# Mutating a minibinder against RuvA

The target was the Holliday junction branch migration complex subunit RuvA, from Pseudomonadota.

Target sequence: MIGRIRGKLIEKSPPLICVDVNGIGYDVHVPMNDLYDLPALGEEVTLYTHFVVREDVQQLYGFLNDTERQTFRTLIKITGIGPRTGLAILSGISAEQLASAVEEEDLNLLCKIPGIGKKTAERIILELRGKLGAIVPAATSASPSPAMQRQDITNALMALGYSERELQRVLKELDPAIDVTEGIKQALKLLSK

Starting binder sequence: PPKPYGEGLENLSPAERKEYKELFQAIQETTAYLQDKGYSHDQTERATEKYFVRFMELYPKTQ

Predicted complex (target, then binder):
Amino acid sequence: MIGRIRGKLIEKSPPLICVDVNGIGYDVHVPMNDLYDLPALGEEVTLYTHFVVREDVQQLYGFLNDTERQTFRTLIKITGIGPRTGLAILSGISAEQLASAVEEEDLNLLCKIPGIGKKTAERIILELRGKLGAIVPAATSASPSPAMQRQDITNALMALGYSERELQRVLKELDPAIDVTEGIKQALKLLSK
Amino acid sequence: PPKPYGEGLENLSPAERKEYKELFQAIQETTAYLQDKGYSHDQTERATEKYFVRFMELYPKTQ
Repeated sequence: MIGRIRGKLIEKSPPLICVDVNGIGYDVHVPMNDLYDLPALGEEVTLYTHFVVREDVQQLYGFLNDTERQTFRTLIKITGIGPRTGLAILSGISAEQLASAVEEEDLNLLCKIPGIGKKTAERIILELRGKLGAIVPAATSASPSPAMQRQDITNALMALGYSERELQRVLKELDPAIDVTEGIKQALKLLSK
Repeated sequence: PPKPYGEGLENLSPAERKEYKELFQAIQETTAYLQDKGYSHDQTERATEKYFVRFMELYPKTQ
């Protein structure tokens, strides 16, 4: 299992790069997002890798950070998503955009990804709900954003058995600046009507 | 951050734009059909590989 690679970036042929490690050139599949952040040719790169081995396939997938690699590993476990489709997802949207699309049930955005139809998009939403907090680290900022506070309110109410659709109406009536605890209390009052 | 799939098509020639849309449609229709019939993701990816490779050659030009 190849979990990390460090060497000189000697070729860029999107979606492939070649990393020279002490005279061995490794071909690595990378998401389009990471290609823009790679160093110049001849400079050192370190990639978090995922190695796929099958009877007729040996492929190395590489990411600039472990969050992307974990997102990729989570995606390819979903029925209907293989490594090619998982890489296509991360090439077209960030992990943050994916988290938002899952939370908002944005089927249209997901269906624009090559290889993802409605059935697979629904599976992505269902299977990733509540799991993308680990993919997008709980806000690296000093204070949570209003969107993250709404996420916490939504997650708490879903744990109590309410659907996201029921919650959309109620969440619109909450003060955008309300803290999570008061938001939950007010949302529950509105839902009990 | 990259433009979503389906955006930036004005960066393609008229012929490339037509090809992009046709490739996307072929990928989506074939994938949906095969998945509905119970084929695995590996089988559907292999069946659409030629379309996907060409689509991903055009996609960077939309950026």

All structures and binding changes described here were predicted by computation, not observed in experiments.

## Design 1: Y5P

The Y5P variant's predicted affinity for the target decreased. Tyr5, in a binder loop, had hydrogen-bonded to the backbone of target Ala88 and rested against Ala88, Gly92, Lys112, Ile113 and Pro114. Proline kept only the contacts with Gly92 and Lys112, probably because its small ring lacked tyrosine's reach. The starting binder remained the baseline.

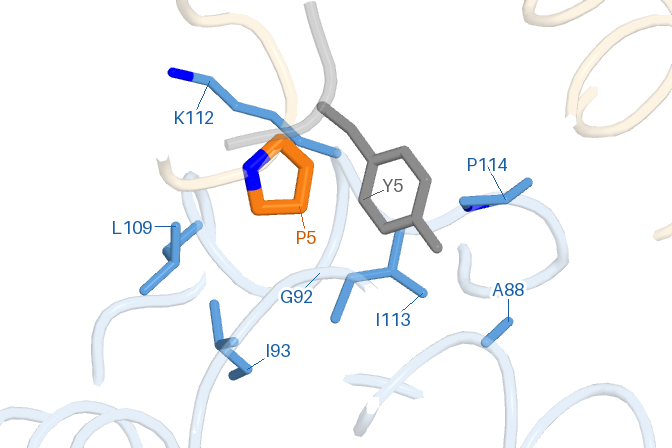
Y5P, with the old side chain in gray, the new one in orange, and target residues including Ala88, Gly92 and Pro114 in blue. Dashes in these pictures mark polar contacts in a single prediction; some don't hold up in repeat predictions, and the text doesn't count them.

## Design 2: P60A

With P60A, predicted binding rose. Alanine touched target Met32, as proline had. Nearby, binder Tyr59 gained a contact with Met32 and a hydrogen bond to the backbone of target Ser91, while binder Gln63 reached target Tyr36. Removing proline may have let the end of the binder's second helix settle more comfortably. This design became the baseline.

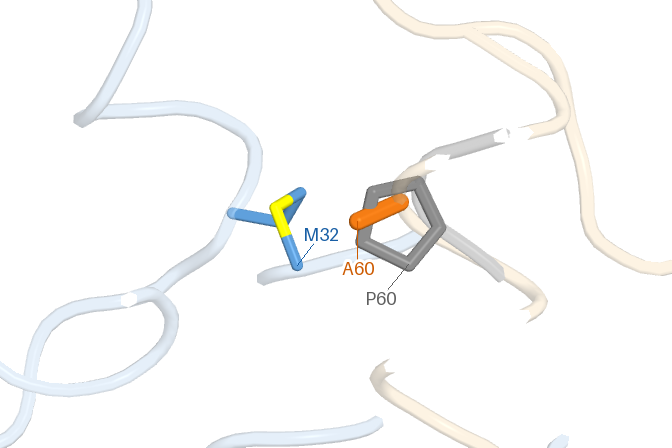
P60A beside target Met32.

## Design 3: F52R

Computationally, the binder carrying F52R bound far less favorably than the baseline. Phe52, in the binder's second helix, had lain against target Arg84, Ala88 and Pro114. The variant could not be placed reliably on RuvA, so its contacts were unknown. Plausibly, arginine both sacrificed nonpolar packing and brought a positive charge too close to Arg84.

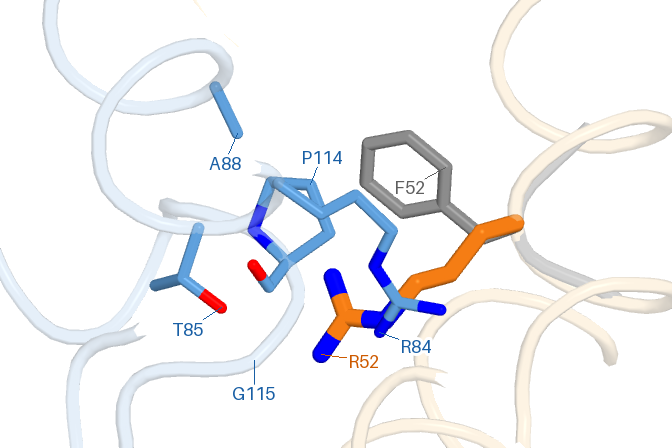
F52R, overlaid on the earlier design's pose, with target Arg84, Ala88 and Pro114.

## Design 4: P4M

When the binder was given P4M, it was predicted to bind more strongly. Pro4, in the binder's opening loop, had only grazed target Gly92. Methionine lay against Gly92 and extended to target Ile93, Leu109 and Ile113. Its long, flexible side chain apparently covered a hydrophobic patch that proline had left unused. P4M joined P60A in the baseline.

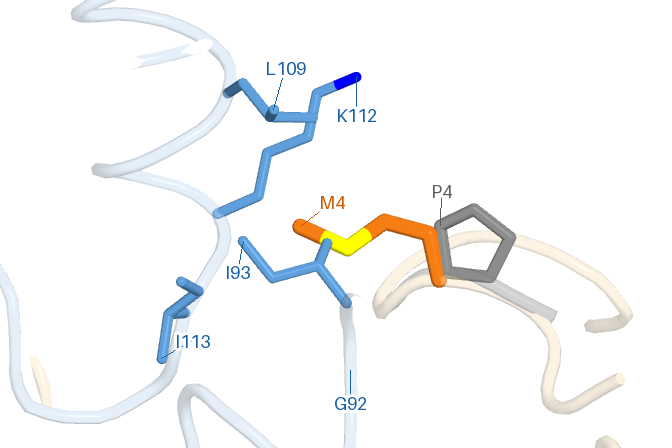
P4M with target Gly92, Ile93, Leu109 and Ile113.

## Design 5: H41D

The H41D variant's computed affinity increased. His41, in the binder's second helix, had sat against the target loop of Gly80, Ile81 and Gly82. Aspartate kept the Gly80 and Ile81 contacts and added a hydrogen bond to the Gly80 backbone. Binder Asp42 also gained packing against target Arg54, although binder Met4 lost touch with target Gly92.

A compact hydrogen-bond acceptor may have suited the exposed backbone of this glycine-rich loop. The baseline now carried P4M+H41D+P60A.

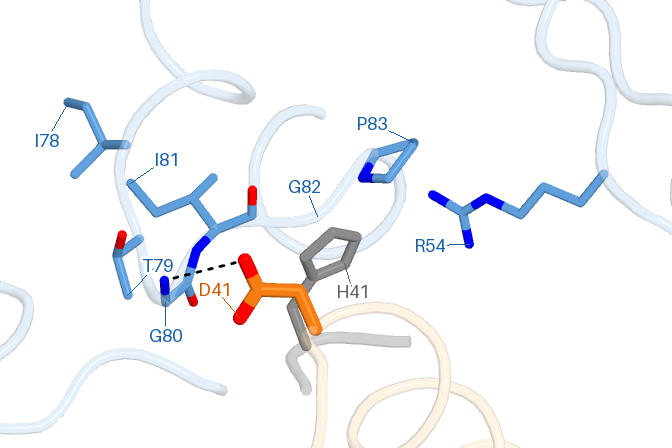
H41D with target Arg54, Gly80, Ile81 and Gly82.

## Design 6: E49Q

With E49Q, modelled binding stayed about level. Glu49, in the binder's second helix, had formed a salt bridge with target Arg84, and glutamine replaced it with a hydrogen bond. A neutral polar partner of similar length therefore seemed sufficient. The mutation was not carried forward.

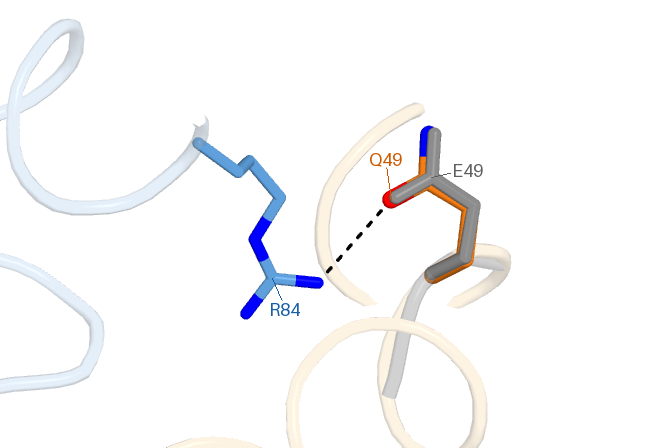
E49Q beside target Arg84.

## Design 7: R46G

Computationally, the binder carrying R46G bound comparably to the baseline. Arg46, in the binder's second helix, had made a salt bridge with target Asp56, whereas glycine made no lasting contact. Surface salt bridges often yield little because water competes for both charges, which may have been the case here. The baseline kept Arg46.

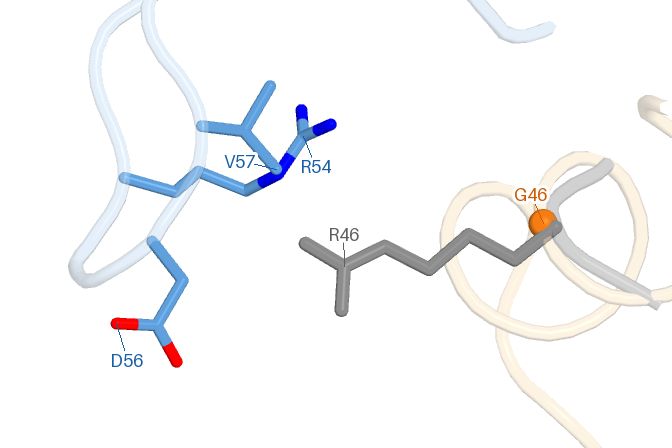
R46G with target Arg54, Asp56 and Val57.

## Design 8: E45I

When the binder was given E45I, it was expected to bind less strongly. From the binder's second helix, Glu45 had hydrogen-bonded to the backbones of target Gly82, Arg84 and Thr85, and to the Thr85 side chain. Isoleucine retained only the packing against Arg84 and the bond to it from the binder's own backbone.

Backbone NH groups at the start of a helix, as in this part of RuvA, often welcome a carboxylate. A hydrocarbon side chain could not satisfy them, which likely explained the loss. Glu45 was retained.

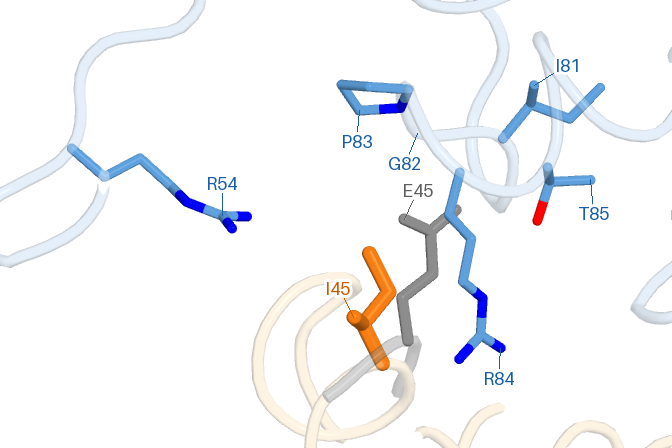
E45I with target Gly82, Arg84 and Thr85.

## Design 9: D42E

The D42E variant's predicted affinity was roughly maintained. At this position in the binder's second helix, both acids leaned on target Arg54 and formed a salt bridge with it, suggesting that the pairing tolerated extra length. Binder Pro2 gained a contact with target Tyr36, to no evident benefit. The baseline was unchanged.

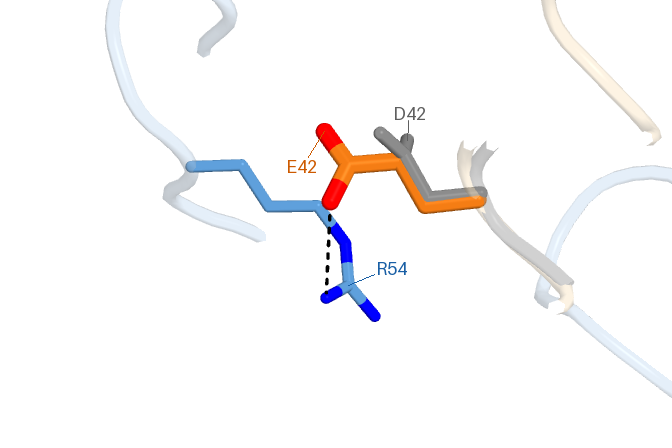
D42E beside target Arg54.

## Design 10: Y5A

With Y5A, predicted binding dropped sharply. Alanine merely brushed target Lys112, giving up the loop tyrosine's hydrogen bond to target Ala88 and its broad packing. Because ring and hydroxyl disappeared together, their contributions could not be separated. Tyr5 stayed in the baseline.

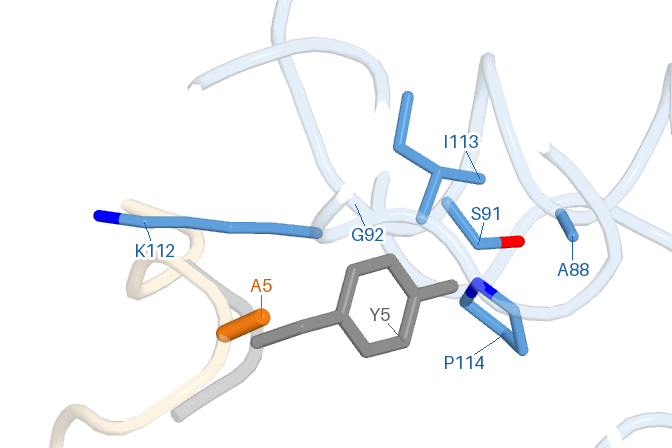
Y5A with target Ala88, Gly92, Lys112 and Pro114.

## Design 11: F24N

Computationally, the binder carrying F24N bound much less favorably than the baseline. Phe24, in the binder's first helix, had covered target Lys112 and Pro114, while asparagine scarcely reached Pro114. Binder Gln28 gained a hydrogen bond to the backbone of target Ile113 and a contact with Gly115, but these apparently could not replace an aromatic face against proline. The mutation was set aside.

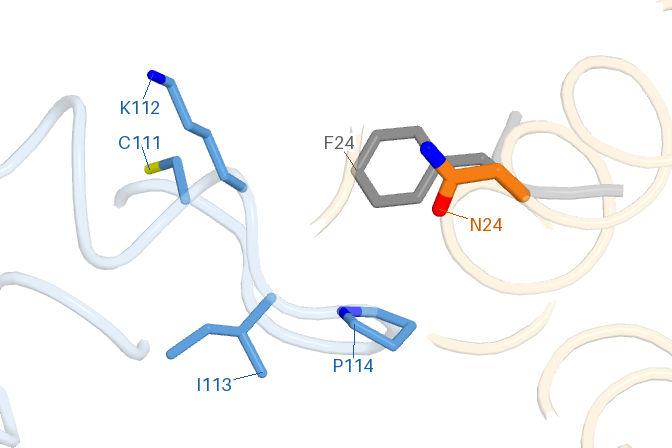
F24N with target Lys112 and Pro114.

## Design 12: F55W

When the binder was given F55W, it was predicted to bind far less strongly. Tryptophan, like the phenylalanine it replaced in the second helix, touched target Pro114, and binder Met56 gained a contact with target Met32. These contacts did not explain the loss, though the larger double ring may have been hard to accommodate. The baseline kept Phe55.

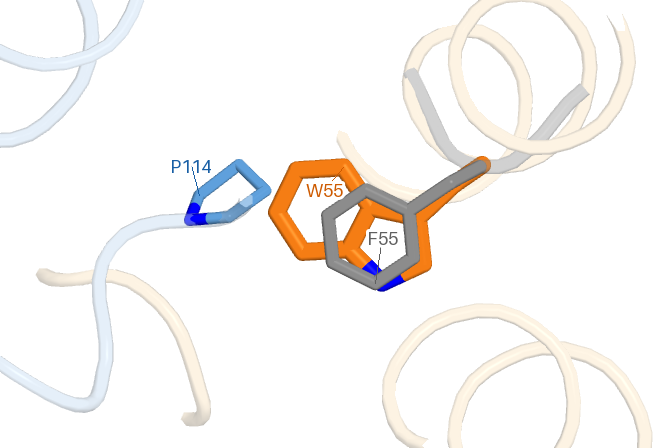
F55W beside target Pro114.

## Design 13: Y5N

The Y5N variant's modelled affinity decreased. Asparagine made only glancing contact with target Lys112, and neighboring binder Met4 lost its contact with target Ile93. Although capable of hydrogen bonding, asparagine seemed too short to reproduce tyrosine's packing or its bond to target Ala88. It was not adopted.

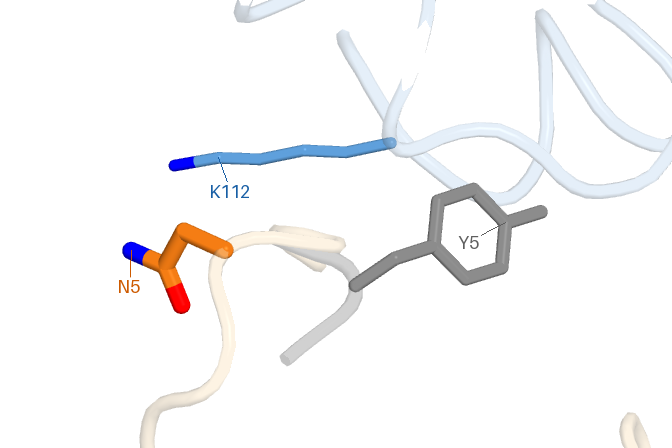
Y5N beside target Lys112, with the old binder overlaid on the new pose.

## Design 14: Y5I

With Y5I, computed binding dropped steeply. Isoleucine still touched target Gly92, Lys112, Ile113 and Pro114, and its backbone hydrogen-bonded to that of Gly92. It lost both the packing and the bond at target Ala88, suggesting that hydrophobic bulk alone could not replace tyrosine. The contacts did not explain why the penalty exceeded asparagine's. Tyr5 again stayed in the baseline.

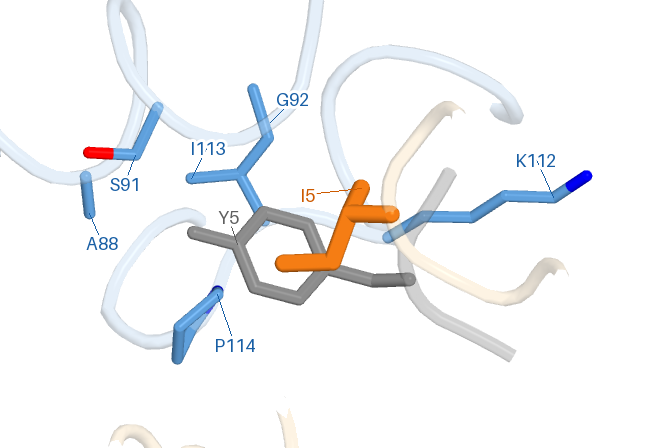
Y5I with target Ala88, Gly92, Ile113 and Pro114.

## Design 15: T31Y

Computationally, the binder carrying T31Y bound about as well as the baseline. In the binder's first helix, tyrosine preserved threonine's contact with target Gly115 and added a hydrogen bond to target Thr85. The cost of ordering and desolvating the larger side chain may have offset that bond. The baseline kept Thr31.

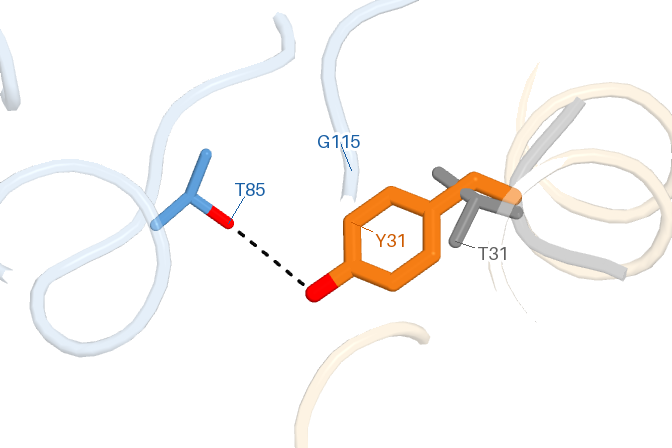
T31Y with target Thr85 and Gly115.

## Design 16: F55Y

When the binder was given F55Y, it was expected to bind about as strongly. Tyrosine maintained the second helix's contact with target Pro114, although binder Tyr5 lost its contact with target Lys112. Alongside F55W, this suggested that position 55 suited a single aromatic ring, with or without a hydroxyl. The mutation was not kept.

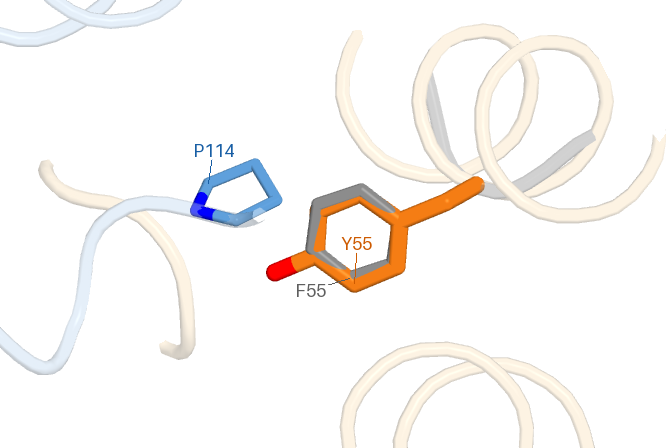
F55Y beside target Pro114, with the old binder overlaid on the new pose.

## The final design: P4M+H41D+P60A

The best design carried P4M+H41D+P60A. It was predicted to bind far better than the starting binder, and its interface was modelled with confidence.

Final binder sequence: PPKMYGEGLENLSPAERKEYKELFQAIQETTAYLQDKGYSDDQTERATEKYFVRFMELYAKTQ

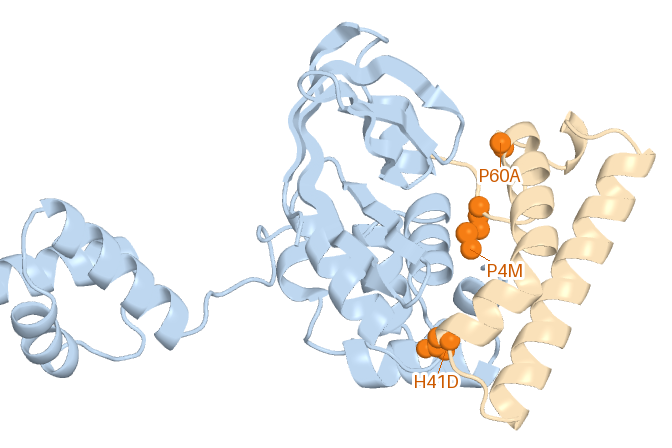
The final complex, with the target in pale blue, the binder in pale orange, and the side chains changed by P4M+H41D+P60A as orange spheres.

## What RuvA wanted from a binder

The predictions favored aromatic side chains around target Pro114, supplied by binder Tyr5, Phe24, Phe52 and either phenylalanine or tyrosine at position 55. Tyr5, which also hydrogen-bonded to target Ala88, outperformed every replacement tried. Beside it, they favored a long nonpolar side chain, binder Met4, reaching target Ile93, Leu109 and Ile113.

Along the target stretch from Gly80 to Thr85, they favored hydrogen-bond acceptors facing the backbone, namely binder Asp41 and Glu45. Binder positions 31, 42, 46 and 49 each tolerated the one substitution tried, even where it removed a salt bridge.

The predictions argued against nonaromatic replacements at binder position 5, a small polar residue at 24, a hydrophobic one at 45, a positive charge at 52 and an oversized ring at 55.